Changing a minibinder against a PadR transcription regulator

Our target is a bacterial protein, the transcription regulator PadR N-terminal domain-containing protein.

Here is its sequence: MIPSGENWKTQIRKGYIELCVLLLIRAHTRIYGFDLIEKLSVSELAVKEGTLYPLLSRMTTDGLLSANWEMEAVKGHPRKFYSLTRAGNRALDEMVGEFERMVRTFERLAQAEKGTK

And here is the 70-residue minibinder we started from: SEESNKVLVEQIKKMLKYPYNSPEANAIIAEVEALEKKGDYAGAVALLKKETKDRFLMAYDFIEEYLANQ

Predicted starting complex, target first:
């Protein structure tokens, strides 16, 4: 038996996390993977490495992200940086447009429910 | 090569020290250093690959990429 409330929440979170990850990467132009984990963890999304890393890997394989290792002598350890590809930027623009439309629909339906009209 | 394995081991120890910096990561470092003291760098790489696979995914990713580019 699968709880419907948990399935709904799980599915909506997966899509939302993906959107937020792409927005964060674009906002920083390129970002170190561990900085992404930190930013998402404090944003109340509670995204862990075990969730985030497979997502980053899949988006890189799908051509939405570019990923490169840098051996920074100043920092003293290897760091993997992510940036959006051209396809990633287009996908993000489409996702934002779709999300904004969904928010407007939700607001109209929620207002209609409260209203007498 | 042994030189290649030495480089890999050093880089992963750095990652485990920071940013991971956890009791689990430090325990792995200790095991690796025991193998290094014996000159067993191939064993150290095998241990690191095994121990990071499910717990330290950024480190595991570096190991896999490094070995693939040898």
């Amino acid at each position: 038996m699968i709880p419907s409330g948990e399935n709904w929440k799980t599915q909506i979170r997966k899509g939302y996390i993906e959107l937020c990850v792409l927005l964060l990467i674009r906002a920083h132009t390129r970002i170190y993977g561990f900085d992404l984990i930190e930013k998402l963890s404090v944003s109340e999304l509670a995204v862990k490495e075990g969730t985030l890393y497979p997502l980053l890997s899949r988006m890189t394989t799908d051509g939405l992200l570019s990923a490169n290792w840098e051996m920074e002598a100043v920092k003293g350890h290897p760091r993997k940086f992510y940036s959006l590809t051209r396809a990633g930027n287009r996908a993000l623009d489409e996702m934002v447009g779709e999300f904004e439309r969904m928010v407007r629909t939700f607001e109209r339906l929620a207002q209609a429910e409260k209203g007498t009209k | 090569s042994e030189e290649s394995n030495k480089v890999l081991v050093e880089q992963i120890k750095k990652m485990l020290k920071y940013p991971y910096n956890s009791p689990e990561a430090n325990a792995i470092i200790a095991e690796v250093e025991a193998l290094e003291k014996k000159g067993d760098y191939a064993g150290a790489v095998a241990l690191l690959k095994k121990e990071t696979k499910d717990r330290f995914l950024m480190a595991y990713d570096f190991i896999e990429e490094y070995l693939a580019n040898q």

All the structures and binding effects I describe were predicted by computer, and none was measured.

The first mutant was P19L, in helix 1 of the binder, where Pro19 rested against the target's Phe34. Were this change adopted, the prediction ran, the target would be held more tightly. Leu19 kept Phe34 and also reached the target's Tyr32 and His77, probably because a longer hydrophobic side chain could cover more of those rings. This became the baseline, the best design so far and the one on which the next change was made.

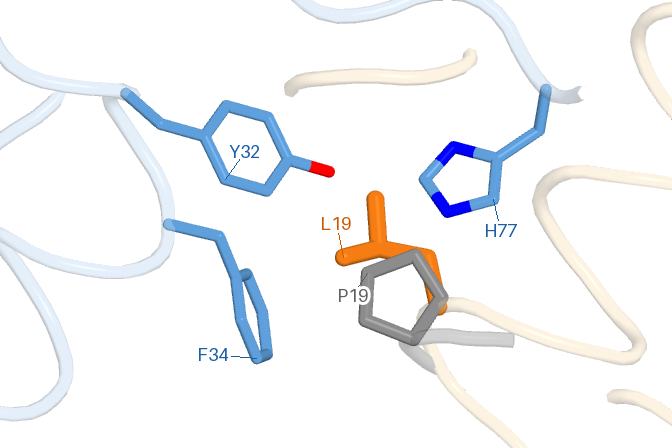
P19L beside the target's Tyr32, Phe34 and His77, with the old side chain in gray, the new one in orange and target residues in blue. These views use one predicted model apiece and draw its polar contacts as dashes; some don't hold up in repeat predictions, and the text doesn't count them.

Next came K38A, in helix 2, where the binder's Lys38 had no lasting contact with the target. Modelled in the complex, this mutant seemed about as good a binder as the baseline. Ala38 made no lasting contact either, so the position presumably lay too far from the interface to matter much. Lys38 stayed.

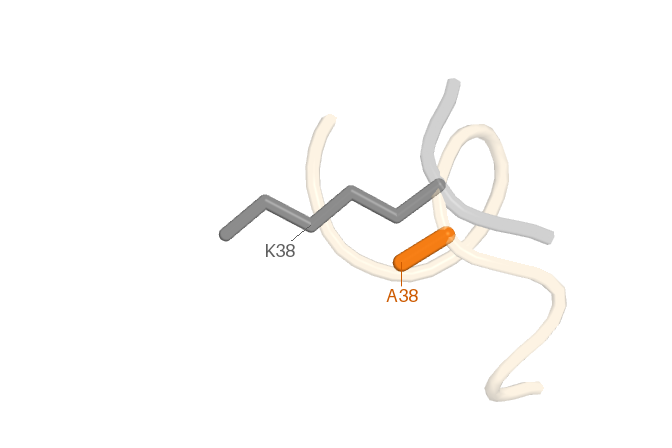
K38A, with no target residue near enough to be drawn.

F62Y took us to helix 4, where the binder's Phe62 lay against the target's Trp69 and Pro78. For this binder, the change was predicted to hinder binding severely. The mutant could not be placed reliably on the target, so I have no contacts to explain why one added hydroxyl cost so much. The baseline stood.

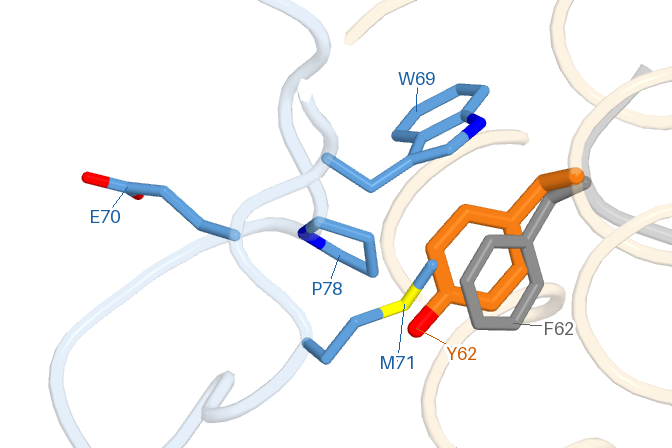
F62Y with the target's Trp69, Glu70, Met71 and Pro78.

Then came M58E, also in helix 4. The binder's Met58 touched the target's Phe34 and Tyr53, and its backbone hydrogen-bonded to Glu49. Carrying M58E, the binder improved on the baseline in predicted binding. Glu58 kept those contacts, added the target's Trp69 and Lys80, and hydrogen-bonded to the Lys80 backbone. Elsewhere, the binder's Tyr18 gained contact with His77 and its Tyr20 with Phe34, while its Glu65 stopped packing against Trp69. Glutamate plausibly offered reach similar to methionine's, with a polar tip to anchor it. The baseline was now P19L+M58E.

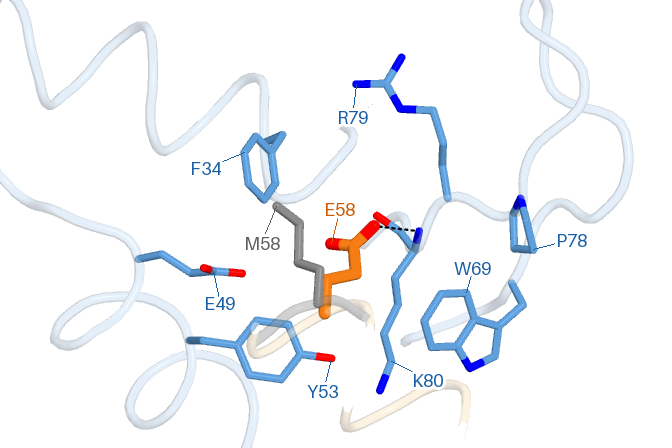
M58E among the target's Phe34, Glu49, Tyr53, Trp69 and Lys80.

E58A trimmed that glutamate, which touched the target's Phe34, Tyr53, Trp69 and Lys80, to a methyl group. If it were adopted, we would expect the target to be held far more weakly. No dependable binding arrangement emerged. Alanine presumably could supply neither the packing that methionine and glutamate shared nor glutamate's side-chain hydrogen bond. Glu58 was kept.

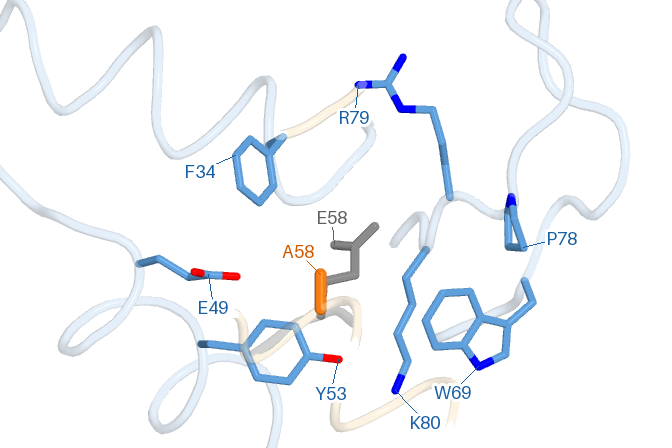
E58A laid onto the baseline's pose, near the target's Phe34, Glu49, Tyr53, Trp69 and Lys80.

In F62L, the residue replaced was the binder's Phe62, which by then touched the target's Trp69, Met71 and Pro78. The modelled mutant appeared to be a much weaker binder, and its position on the target was uncertain. Leucine is hydrophobic too, so my inference is that this patch needed the size and flat face of an aromatic ring. The change was dropped.

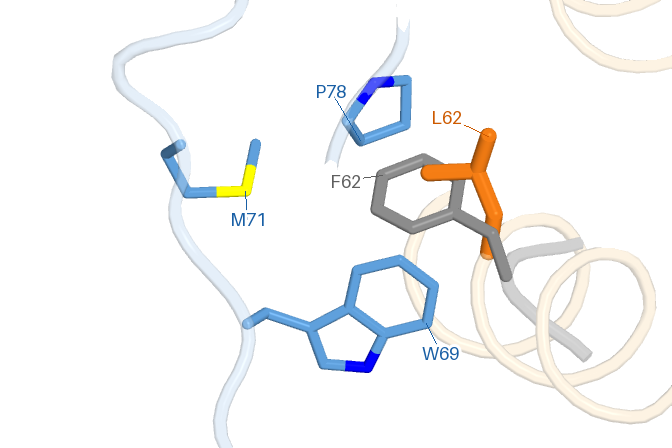
F62L with the target's Trp69, Met71 and Pro78.

Back in helix 1, K14L replaced the binder's Lys14, which only grazed the target's Gly76 and His77. In the prediction, this change greatly hindered binding. The binder found no settled placement, and such light contacts hardly explain so large a loss. Perhaps the lysine's charge or long, flexible reach mattered. Lys14 remained.

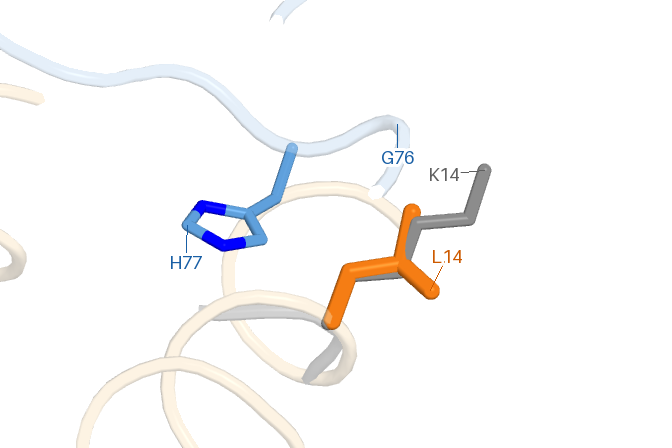
K14L laid onto the baseline's pose, beside the target's Gly76 and His77.

Now consider Y20N. The binder's Tyr20 lay against the target's Phe34 and Glu49 and hydrogen-bonded to that glutamate. With Y20N, computed binding was badly impaired relative to the baseline. Asn20 made no steady contact with the target. The binder's Leu19 also lost Phe34, and its Glu58 lost both the backbone bond to Glu49 and the packing against Lys80. Asparagine can donate a hydrogen bond, but it was probably too short to deliver one here. Tyr20 stayed.

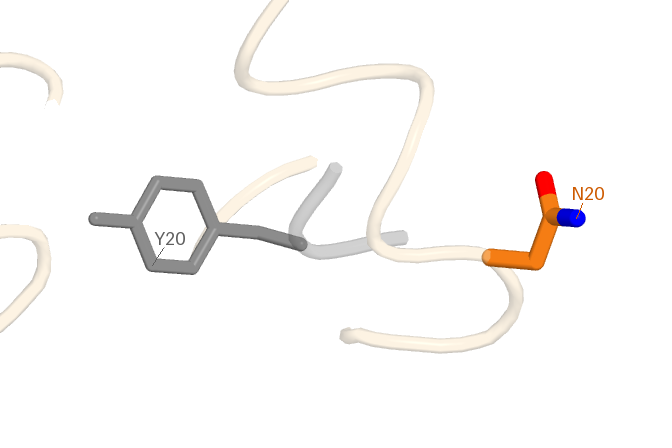
Y20N, with the old binder laid onto the new pose and no target residue close enough to draw.

The next mutant was F62Y, made on the P19L+M58E baseline, where the binder's Phe62 touched the target's Trp69, Met71 and Pro78. With this change adopted, the target was expected to be held more tightly. Tyr62 packed against Trp69 and Pro78 but not Met71, and the target's His77 gained contact with the binder's Lys14 while losing Leu19. No hydrogen bond appeared for the hydroxyl, so the contacts leave the gain largely unexplained. Notice, though, that only M58E separated this mutant from the earlier F62Y. Glu58 may have seated helix 4 in a way that accommodated tyrosine. The baseline became P19L+M58E+F62Y.

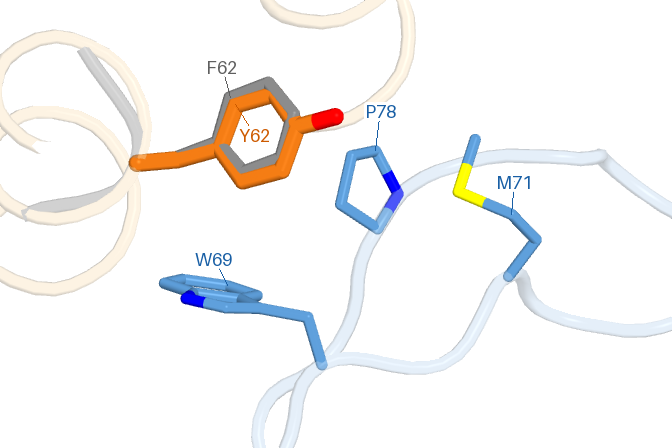
F62Y beside the target's Trp69, Met71 and Pro78.

Next door, I63V removed one carbon from the binder's Ile63, which had no persistent contact with the target. In the modelled complex, this mutant looked like a far weaker binder. Val63 made no such contact either, yet the binder's Tyr18 lost the target's Lys75, and its Glu58 stopped packing against Lys80. Isoleucine may have supported the binder's own core and so kept the contacting helices aligned. Ile63 was retained.

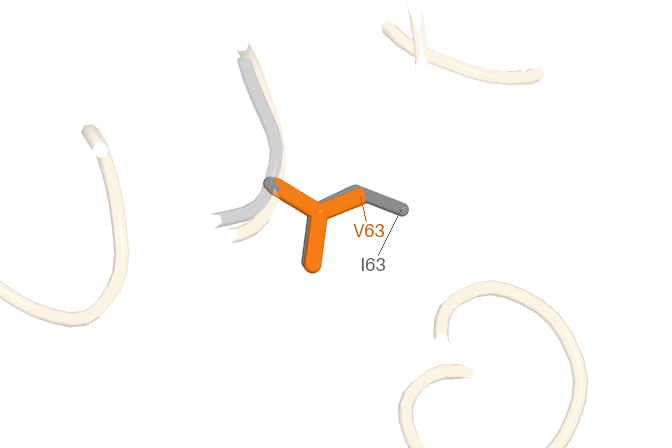
I63V, with the old binder laid onto the new pose and no target residue within drawing range.

K14G removed the side chain of the binder's Lys14, which now rested on the target's His77. For this design, the change was computed to harm binding greatly, and it left no trustworthy pose. Glycine can loosen a helix, but helix-friendly leucine had also fared badly, so losing the lysine itself was the likelier common cause. The baseline did not move.

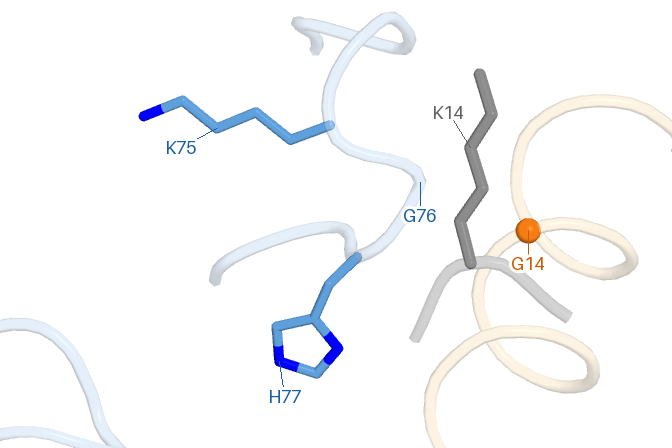
K14G with the target's Lys75, Gly76 and His77.

Then we had L57P, in helix 4. The binder's Leu57 touched the target's Glu49 and Tyr53 and made a backbone hydrogen bond to Glu49. Carrying proline, the binder was predicted to bind less well than the baseline. Pro57 still touched both residues, but the backbone bonds to Glu49 from binder positions 57 and 58 were gone. Proline has no amide hydrogen to donate, which probably cost the first bond and disturbed its neighbour. Leu57 stayed.

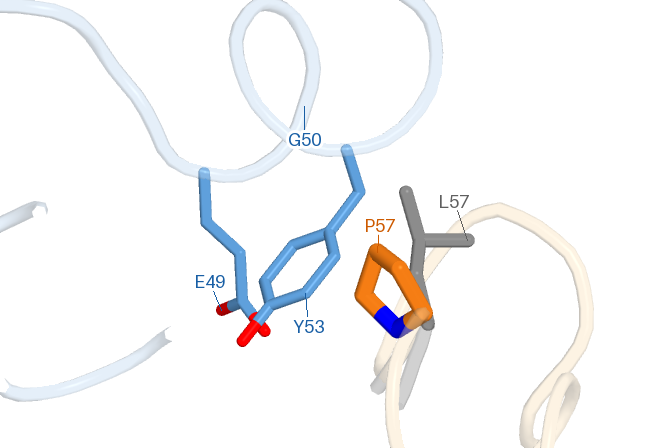
L57P with the target's Glu49, Gly50 and Tyr53.

Y20W put a larger ring in place of the binder's Tyr20, which touched the target's Phe34 and hydrogen-bonded to Glu49. Should it be adopted, the calculation suggested, the grip on the target would be far weaker. No convincing complex formed. Tryptophan may have been too bulky, or may have held its hydrogen-bond donor out of reach of Glu49. The change was not kept.

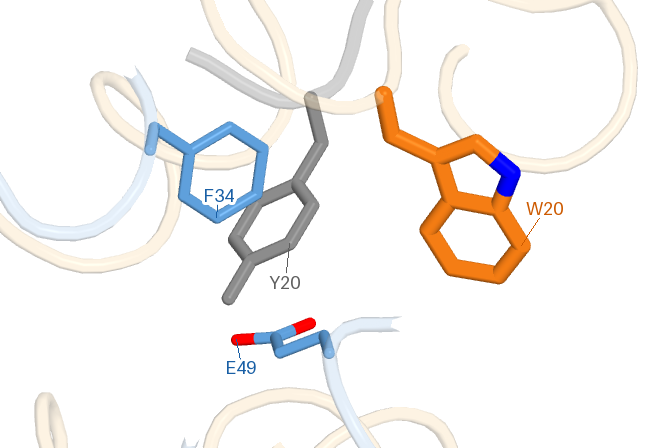
Y20W laid onto the baseline's pose, beside the target's Phe34 and Glu49.

Y20F took only the hydroxyl from the same tyrosine, the partner of the target's Phe34 and Glu49. Modelled with the target, this mutant was seemingly a much weaker binder. Phe20 kept Phe34 but lost Glu49. The binder's Glu58 lost its backbone bond to Glu49 and its packing against Lys80, and the hydrogen bond to the target's Tyr53 passed from the binder's Asp61 to Glu58. Because the ring was preserved, this was good evidence that the hydroxyl's bond to Glu49 helped align the wider interface. Tyr20 remained.

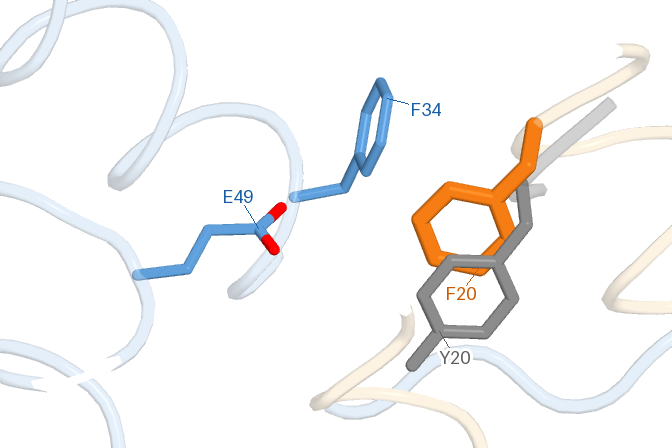
Y20F with the target's Phe34 and Glu49.

E58K reversed the charge of the binder's Glu58, which touched the target's Tyr53, Trp69 and Lys80 and bonded to Glu49 and the Lys80 backbone. Here the change was predicted to hinder binding heavily, and the binder's placement became unreliable. Lysine has length, but its tip cannot accept a hydrogen bond, and it was probably repelled by the target's nearby Arg79 and Lys80. Glu58 stayed.

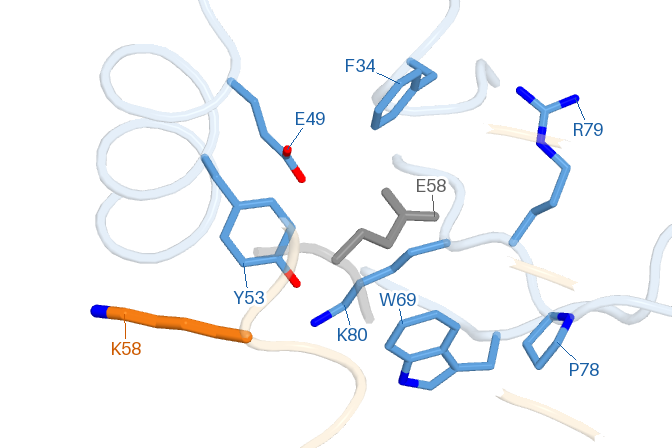
E58K laid onto the baseline's pose, among the target's Glu49, Tyr53, Trp69, Arg79 and Lys80.

L19P restored the original proline where the binder's Leu19 touched the target's Phe34. Carrying it, the binder fell far below the baseline in predicted binding. No clear pose was found, although the starting design had managed one with proline. Both comparisons at this position favored leucine, and the intervening changes may have made its packing more important. Leu19 was kept.

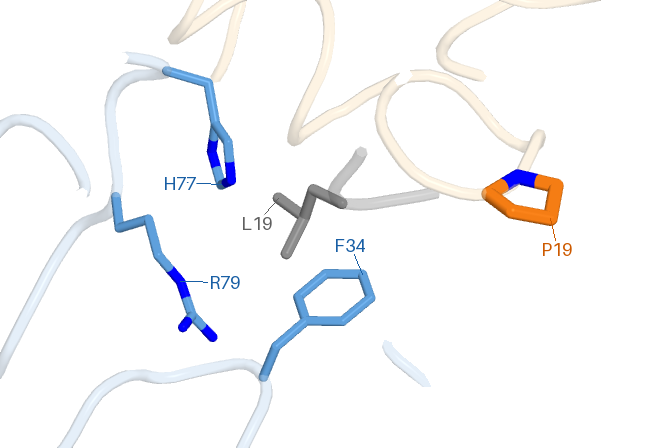
L19P laid onto the baseline's pose, near the target's Phe34, His77 and Arg79.

E65K reversed a charge farther along helix 4, where the binder's Glu65 hydrogen-bonded to the target's Trp69. Were it adopted, the target would be held much more weakly, according to the prediction. The mutant had no well-defined place on the target. Glutamate can accept a bond from the tryptophan ring's NH and a lysine side chain cannot, which may account for the loss. Glu65 stayed.

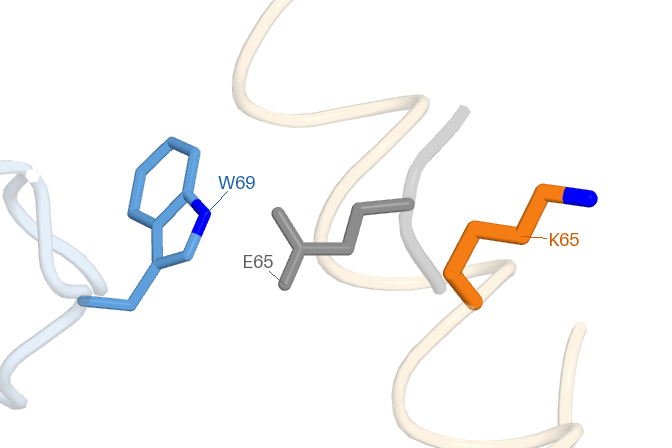
E65K laid onto the baseline's pose, beside the target's Trp69.

Y20I put a branched aliphatic side chain where the binder's Tyr20 met the target's Phe34 and bonded to Glu49. As modelled, this mutant seemed a far weaker binder, and it could not be positioned with any certainty. Isoleucine has neither ring nor hydroxyl, and together with asparagine, tryptophan and phenylalanine it suggested that this site needed both. The baseline was unchanged.

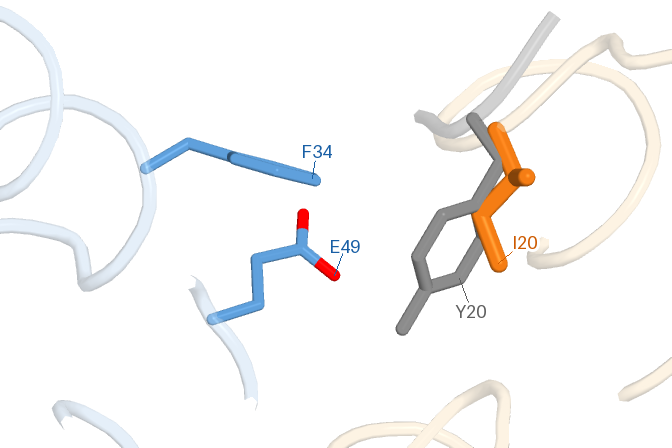
Y20I with the target's Phe34 and Glu49.

So the best design overall was P19L+M58E+F62Y, which was predicted to bind far better than the starting design, with a confidently modelled interface.

Here is its sequence: SEESNKVLVEQIKKMLKYLYNSPEANAIIAEVEALEKKGDYAGAVALLKKETKDRFLEAYDYIEEYLANQ

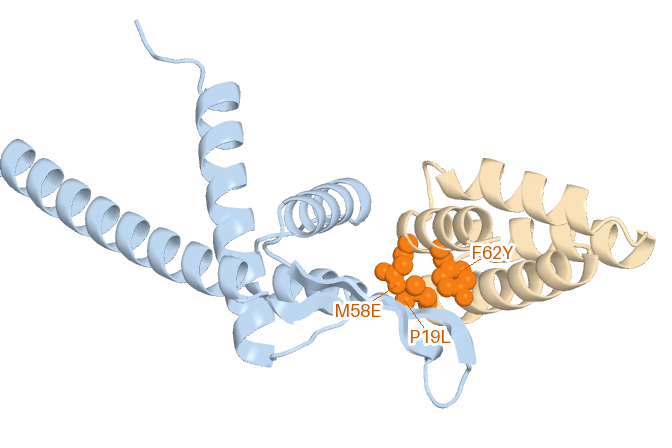
The whole final complex, with the target in pale blue, the binder in pale orange and the side chains of P19L+M58E+F62Y as orange spheres.

What, then, does this target want from a binder? The predictions favored an interface carried by helices 1 and 4. On helix 1, they favored a hydrophobic leucine at 19 against the target's Phe34, a tyrosine at 20 with its ring on Phe34 and its hydroxyl on Glu49, and a lysine at 14 beside His77. The binder's Gln11 and Met15 also touched the target's Pro78, and its Tyr18 touched Lys75 and His77, but those positions were never varied.

On helix 4, they favored backbone amides at 57 and 58 free to bond to the target's Glu49, a glutamate at 58 reaching the Lys80 backbone, and a hydrogen-bond acceptor at 65 for Trp69. Position 62 did best with an aromatic ring against Trp69 and Pro78, with tyrosine preferred only once Glu58 was present. The binder's Asp61, also never varied, hydrogen-bonded to the target's Tyr53 and formed a salt bridge with Lys80.

The predictions argued against proline at binder positions 19 and 57, lysine at 58 and 65, alanine at 58, leucine at 62, and every replacement tried for Lys14 or Tyr20. They also argued against trimming Ile63, a reminder that a residue can matter without any steady contact with the target.